User: A phenylalanine on one helix of the RNase P protein from Fluviispira lies among several hydrophobic side chains of a 72-residue minibinder. What makes a design better against this site?

The target: MCSEPILTIAKITHFSEFYAKAIKSRSEFFLTYMTFSKCSLDQKLLKFAVVASKKGVHKRAVKRNRVRRRLKNALNQCLKFVEIPAGNEIQLLFMANRNVLEVPWDDLLKAINSTLQKALKKCLTTPEEKA

The starting binder: SDEDEELLAYIERRLEKFSANLSPETKELFQEIKKAVERKRPEPVLFFYEVLLQIIEEEREEEEEEEEEEEQ

Backbone model:
């Protein structure tokens, strides 16, 4: 008997609503926009995006792609050890800066985990929407 | 401010270069940027513009990968 829903990972699709609701969290390596909402108790959902701009990261596409890949992979690895409570949707958008290019892997993982822990804390304290 | 007005004008000019061949997802972002420019709100303009550029870049990279597979 499965007692815990599997985390669904998806893309952010409604950026206007996302931006309007988002809170910000800053780290040495990125700015994170975060939203929190309730969903069905038999599911849990994470939507994420990574933005690596020419001005913020690097003019060369290969460098920006490296940043995007490093962040996505670090997030996926950290998510294995994070439990999002059922009935919750979290959306995370990472605006990377150039420091991601050279940061040691373990330090990147620590920064991502710290961001996820902040998101979980906010998720647990978010009141239910009006009935 | 004068700096905010310069940013908005710059982004408005850049948007003219993207008006053709937009995917449905990027068309929605394009309209959000235009609305924010009309409202003179530089922070949302910058956010949506950077997201738009990211999506366009990713779409182009997908096209290049498909072309490479066909050539093999």
């Amino acid at each position: 008997m499965c007692s815990e829903p599997i985390l669904t990972i998806a893309k952010i699709t409604h950026f206007s609503e996302f931006y309007a609701k988002a809170i910000k969290s800053r780290s040495e390596f990125f700015l994170t926009y975060m939203t929190f909402s309730k969903c069905s108790l038999d599911q849990k959902l994470l939507k994420f995006a990574v933005v690596a701009s020419k001005k913020g990261v690097h003019k060369r596409a290969v460098k920006r792609n490296r940043v995007r890949r490093r962040l996505k992979n670090a997030l996926n690895q950290c998510l294995k050890f994070v439990e999002i409570p059922a009935g919750n949707e979290i959306q995370l958008l990472f605006m990377a800066n150039r420091n991601v290019l050279e940061v040691p892997w373990d330090d990147l993982l620590k920064a991502i985990n710290s961001t996820l822990q902040k998101a979980l804390k906010k998720c647990l304290t978010t009141p239910e929407e009006k009935a | 401010s004068d700096e905010d007005e310069e940013l908005l004008a710059y982004i408005e000019r850049r948007l003219e270069k993207f008006s053709a061949n937009l995917s449905p997802e990027t068309k929605e972002l394009f309209q959000e940027i235009k609305k924010a420019v009309e409202r003179k709100r530089p922070e949302p303009v910058l956010f949506f513009y950077e997201v738009l550029l990211q999506i366009i870049e990713e779409e182009r990279e997908e096209e290049e990968e498909e072309e490479e597979e066909e050539e093999q």

Expert: That residue is target F15. With F18, Y19 and the strand residues Y33, L93 and M95, it forms a hydrophobic patch that meets binder L29, P44, F47, F48 and V51. Farther along, glutamates on the binder's third helix face target R64, N65 and R68. No binder here has been made or assayed, so all structures and outcomes are computed. Each trial is compared with the best so far, called the working design.

User: What do E43L and Q54S do to the starting binder?

Expert: E43 forms a salt bridge with target K24, while Q54 packs against target V51 and R68 and hydrogen-bonds to R68 and the A52 backbone. The pair is predicted to impair binding. Serine keeps both hydrogen bonds, but L43 only grazes target Y19, so the lost salt bridge may be the cost.

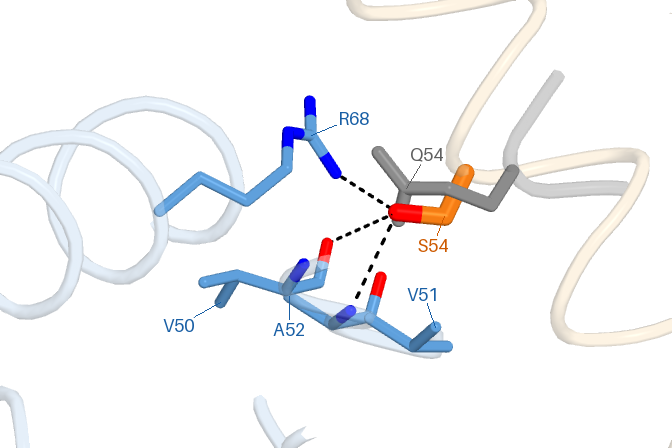
Q54S beside target V51, A52 and R68, with the old side chain gray, the new one orange and target residues blue. Each close-up shows one of several predicted models, with close polar atoms joined by dashes; the text goes by what most predictions agree on, which may be fewer bonds.

User: What about E32D?

Expert: E32, on the second helix, touches and hydrogen-bonds to target S16. Shortening it is predicted to improve binding, and this becomes the working design. D32 hardly reaches S16, but binder E28 gains a hydrogen bond to target H14, and binder E58 a salt bridge to target K72. Perhaps the shorter acid lets the helices settle differently.

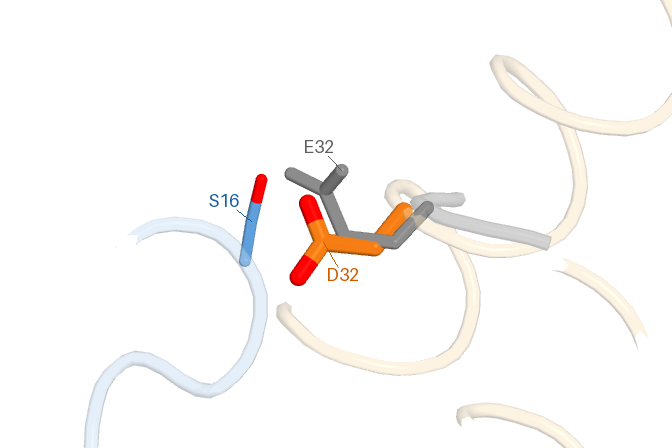
E32D next to target S16.

User: And D32G, V51S and E62A together?

Expert: D32 brushes target S16, binder V51 rests on target F15, and E62 has no stable contact. These are predicted to impair binding severely, and no reliable pose emerges. Serine may leave F15 poorly covered and glycine may loosen the helix, but the causes cannot be separated.

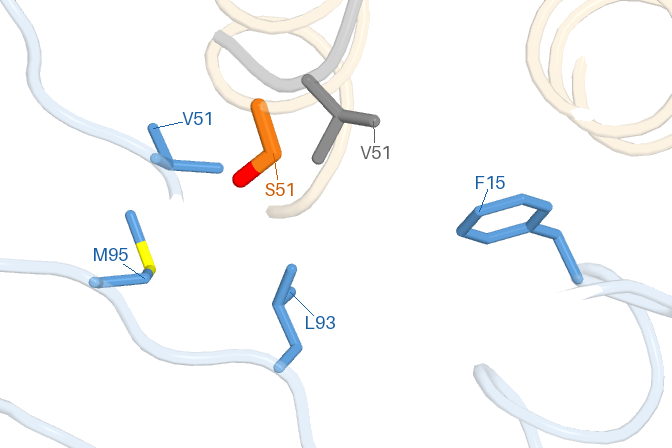
Binder V51S with target F15, V51, L93 and M95.

User: Suppose Q54S is paired with E25V.

Expert: E25 only skims target I12, and Q54 still holds target V51, A52 and R68. The prediction is improved binding, so both substitutions are carried forward. V25 packs against target T13 and F15, S54 preserves the hydrogen bonds, and binder E61 now pairs with target R69. Extra hydrophobic cover for F15 is a plausible reason, though neither substitution is tried alone.

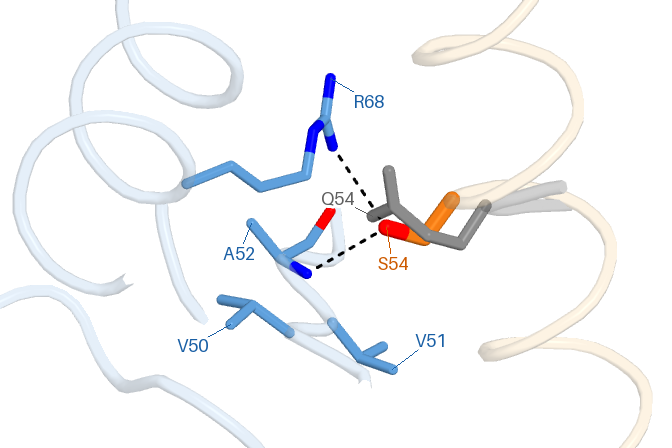
Q54S among target V50, V51, A52 and R68.

User: How do V25Q, E28H and E58G fare?

Expert: V25 covers target T13 and F15, E28 hydrogen-bonds to target H14, and E58 pairs with target K72. Binding is predicted to be impaired. Q25 turns to target K11 and the I12 backbone, H28 lies against T13, and G58 scarcely meets R68. Binder E62 takes over K72, which apparently does not make up for the lost contacts.

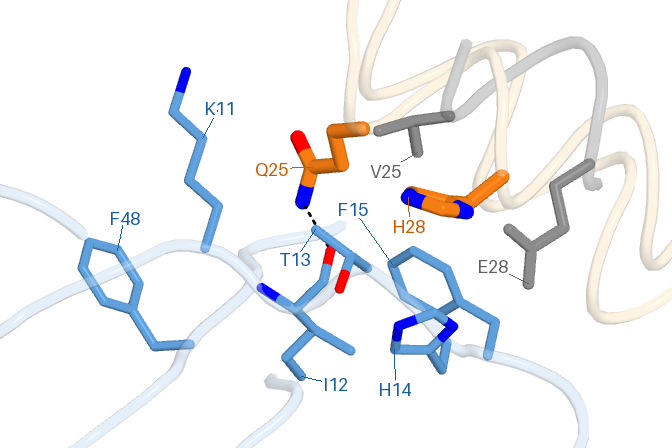
V25Q and E28H near target K11, I12, T13, H14 and F15.

User: What happens with E28L, L29M and F48Y?

Expert: E28 engages target H14, L29 sits on target F15, and F48 spans target F15, S16 and Y19. The set is predicted to impair binding greatly. Y48 adds hydrogen bonds to the target backbone, but L28 and M29 make no lasting contact and binder V25 leaves F15. The second helix's loosened hold probably outweighs the new bonds.

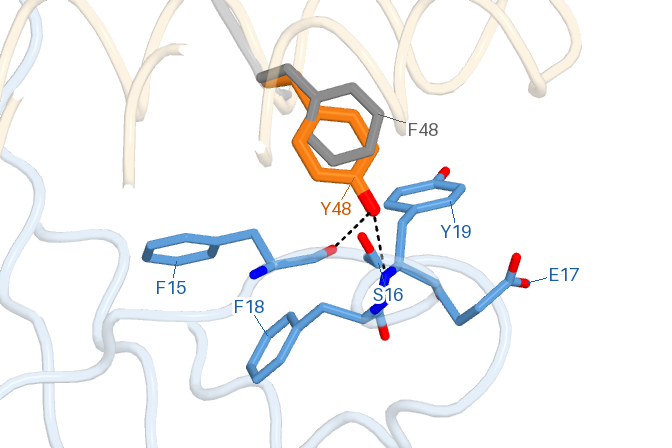
F48Y with target F15, S16, F18 and Y19.

User: What of V25Q, P44M and F47M?

Expert: V25 touches target T13 and F15, P44 touches target Y19, and F47 nestles among target F18, Y19, Y33, L93 and M95. Impaired binding is predicted. M44 stays on Y19, but Q25 again abandons F15, and M47 retains only Y19 and Y33. A flexible methionine seems to fill this hollow less well than a ring.

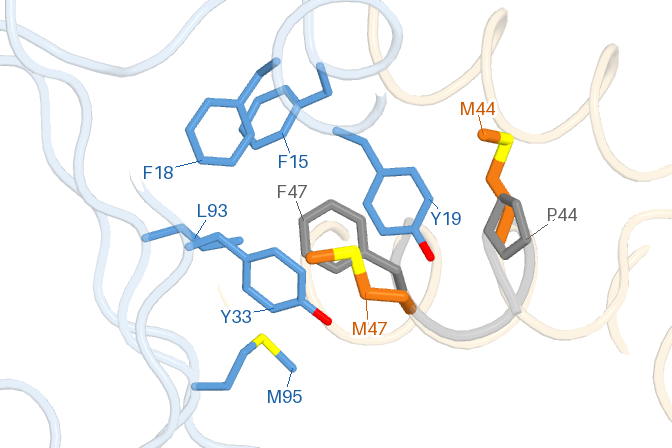
F47M and P44M against target F18, Y19, Y33, L93 and M95.

User: Consider F47A, E50D and E58I.

Expert: F47 occupies that hollow, E50 leans on target S53, and E58 bridges to target K72. The modelled effect is a large impairment of binding, with no trustworthy pose from which to read contacts. Alanine would leave the hollow mostly empty and isoleucine cannot pair with lysine, so both may contribute.

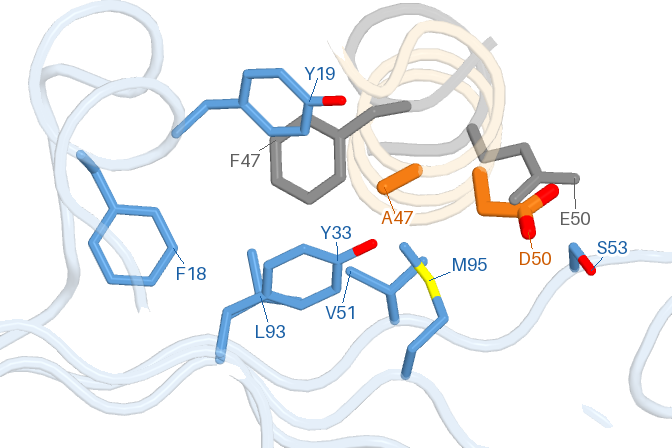
F47A and E50D, laid onto the working design's pose, near target Y19, Y33, S53 and M95.

User: And S54K with E58D?

Expert: S54 hydrogen-bonds to target R68 and the A52 backbone, one helical turn from E58's bridge to target K72. Together they are predicted to impair binding sharply. K54 lies along target V50 and V51 without either hydrogen bond, and D58 loses K72. The likely trouble is a positive charge near R68, combined with an acid too short to reach its partner.

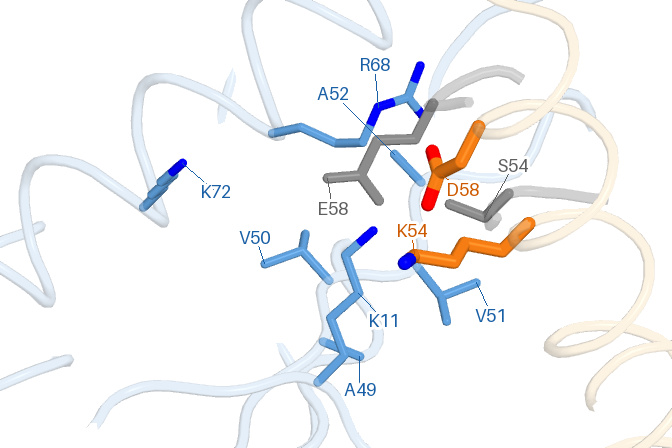
S54K and E58D with target V50, V51, A52, R68 and K72.

User: How about F47I and E50D?

Expert: F47 lines the target's hydrophobic hollow, and E50 contacts target S53. This pair is expected to impair binding. I47 reaches only target Y19, and D50 merely brushes target V51, S53 and M95. Hydrophobicity alone appears insufficient at position 47, although the shorter acid may share the blame.

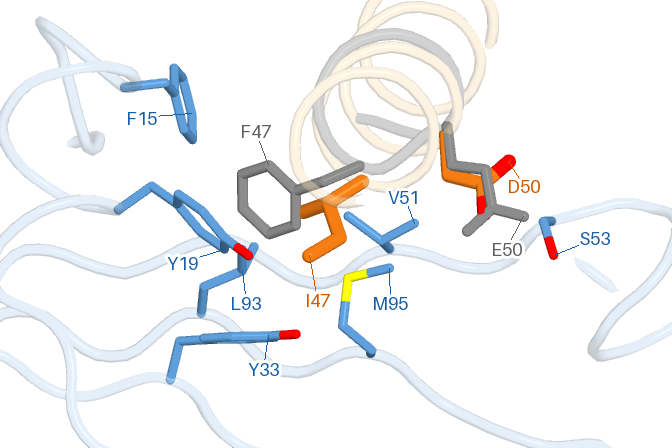
F47I and E50D beside target Y19, Y33, S53 and M95.

User: What do S54A, E58T and E61D do?

Expert: S54 bonds to target A52 and R68, E58 pairs with target K72, and E61 meets target N65 and R69. Predicted binding is heavily impaired. A54 keeps only its packing on target V51, T58 hydrogen-bonds to R68, and D61 switches to R64 and R68. The helix seems to shift, and its new polar contacts apparently fail to replace the old ones.

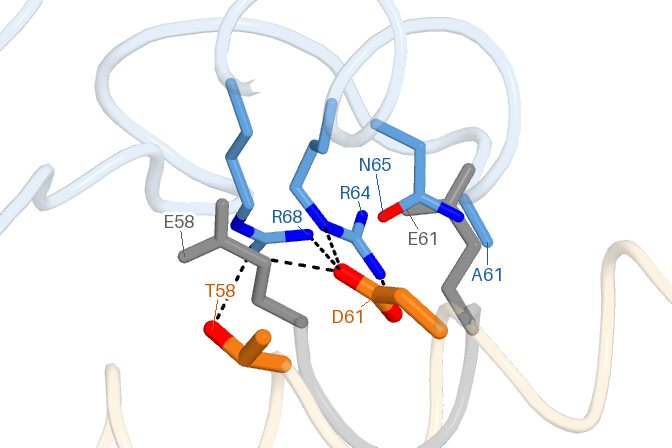
E61D and E58T with target A61, R64, N65 and R68, the old binder laid onto the new pose.

User: What about L29F, E50M and I55M?

Expert: L29 and I55 both lie against target F15, and E50 against target S53. The three are predicted to impair binding substantially. F29 and M55 still touch F15, while M50 makes only glancing contact. Binder V25 loses F15, E28 its packing on target H14, and F47 its reach to target M95, which suggests that the new side chains crowd their neighbours out.

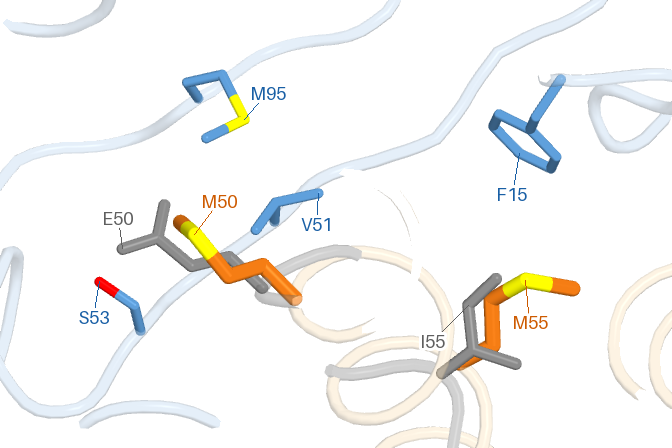
E50M and I55M near target F15, V51, S53 and M95.

User: Take D32N, F47L and I55F.

Expert: D32 now rests on target S16, F47 sits in the hollow, and I55 flanks target F15. A large impairment of binding is predicted. N32 just skims target H14 and F15, L47 keeps only target Y19 and M95, and F55 moves to target A49. Binder V25 also slips off F15, so thinner coverage of the whole patch is the probable cause.

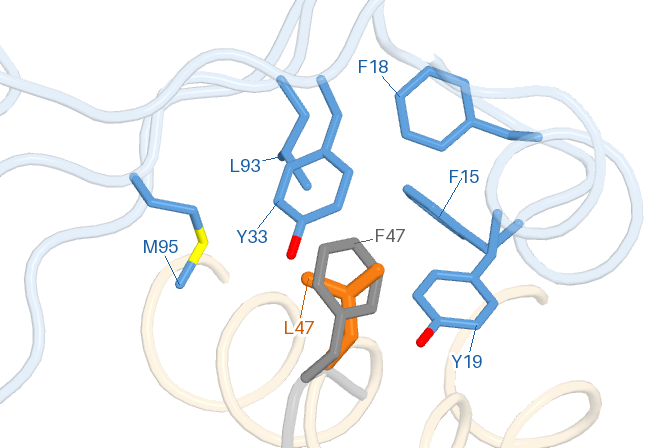
F47L among target F18, Y19, Y33, L93 and M95.

User: What is the effect of Y10E, N21P and E66A?

Expert: Y10 is on the first helix, N21 in the following loop and E66 on the third helix, and none contacts the target steadily. They are predicted to improve binding, and all three join the working design. The new residues also stay clear of the target, and binder D32 loses its packing on target S16, so the contacts do not explain the gain. Proline might stiffen the loop, and alanine favors helices.

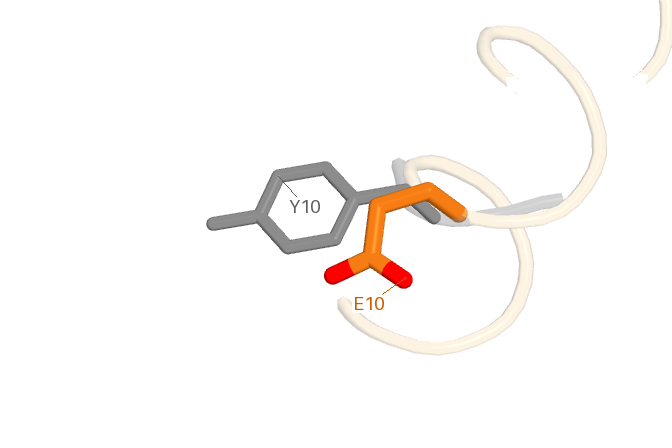
Y10E, with no target residue close enough to draw.

User: And K17R with K34R?

Expert: These lysines, on the first and second helices, have no stable target partner. Predicted binding is about the same, so the working design stands. The arginines keep the charge and find no partner either.

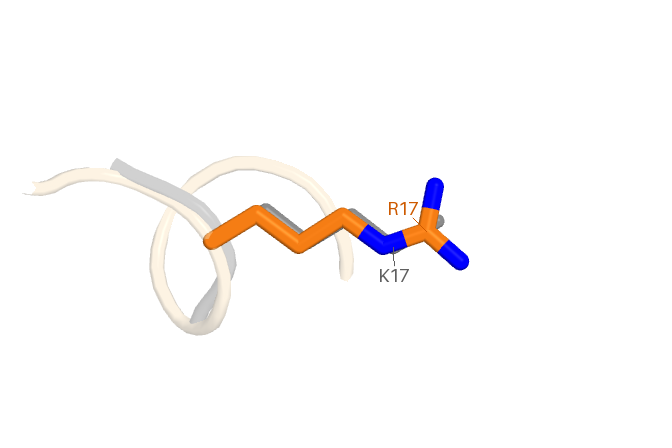
K17R, with no target residue in drawing range.

User: What does L46S do?

Expert: L46 adjoins binder F47 but makes no consistent target contact. The substitution is predicted to leave binding essentially unchanged and is not kept. Serine makes none either, which probably explains the tolerance.

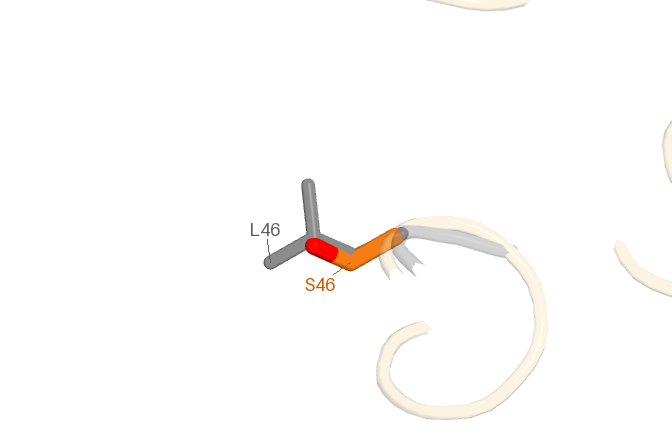
L46S, too far from the target for any of its residues to appear.

User: How about K27R?

Expert: K27 sits on the second helix without a regular target contact. Little change in binding is expected, and lysine stays. R27 likewise engages nothing, so the interface presumably sees no difference.

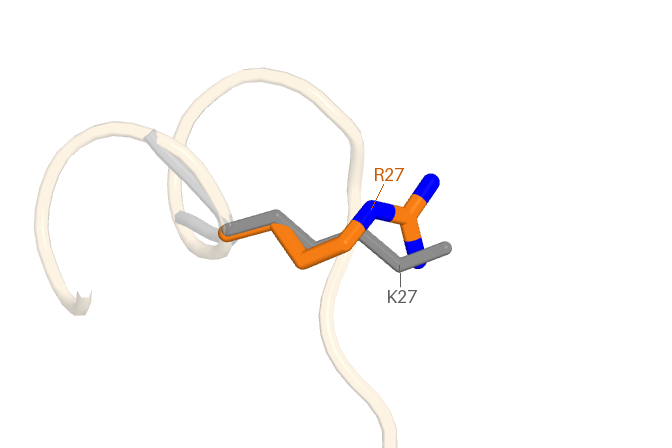
K27R, with no target residue near enough to show.

User: What happens with I55E?

Expert: I55 packs at the edge of target F15. The prediction leaves binding roughly level, and isoleucine is retained. E55 forms a salt bridge with target K11, while both it and binder V25 lose F15. The new charge pair seems to offset the lost packing.

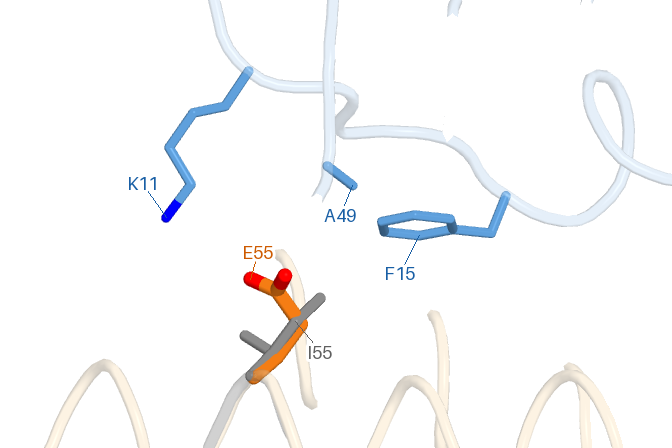
I55E with target K11, F15 and A49.

User: And F47R?

Expert: F47 contacts target F18, Y19, Y33, L93 and M95. Arginine is predicted to impair binding. R47 only grazes Y19 and Y33, and binder F48 loses target S16. As a lone substitution, this shows that position 47 itself matters, probably because a charged side chain suits a hydrophobic hollow poorly.

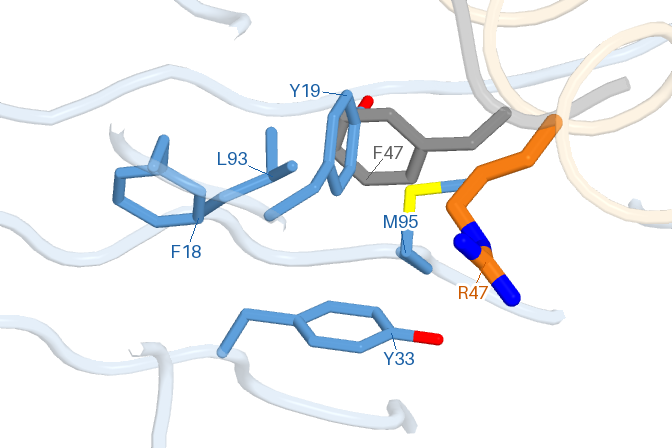
F47R facing target F18, Y19, Y33, L93 and M95.

User: Which design is best overall?

Expert: The one carrying Y10E, N21P, E25V, E32D, Q54S and E66A. It is predicted to bind far better than the start, with a confidently modelled interface.

Its sequence: SDEDEELLAEIERRLEKFSAPLSPVTKELFQDIKKAVERKRPEPVLFFYEVLLSIIEEEREEEEEAEEEEEQ

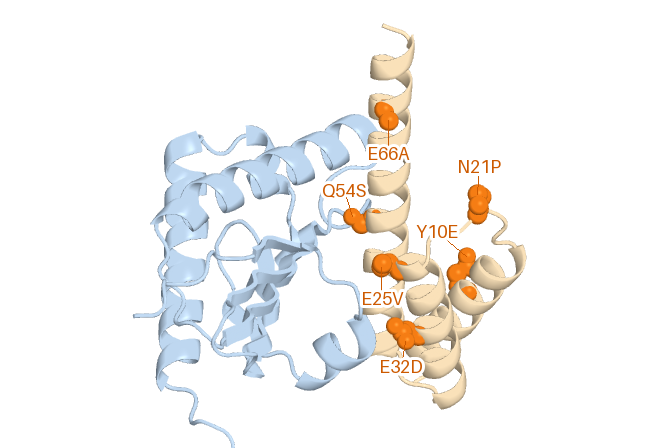
The final complex, with the target pale blue, the binder pale orange and side chains that differ from the start as orange spheres.

User: What does this target want from a binder?

Expert: The predictions favor phenylalanine at binder position 47, filling the hollow of target F18, Y19, Y33, L93 and M95, with P44 alongside on Y19. Around target F15 they favor a snug hydrophobic ring of binder V25, L29, F48, V51 and I55, though position 55 also accepts a glutamate that reaches target K11.

At the polar margins, they favor binder E28 against target H14, E50 against target S53, and aspartate over glutamate at 32. Position 54 suits a neutral side chain, such as serine, that hydrogen-bonds to target R68 and the A52 backbone. Binder E57, E58, E61 and E62 supply long acidic side chains for target R64, R68, K72, R69 and K11.

The predictions argue against replacing the ring at 47, adding bulk around target F15, putting lysine or alanine at 54, and shortening or neutralizing the glutamates at 50, 58 and 61. Apart from F47R, these warnings rest on combined substitutions, so they apply more firmly to regions than to single residues.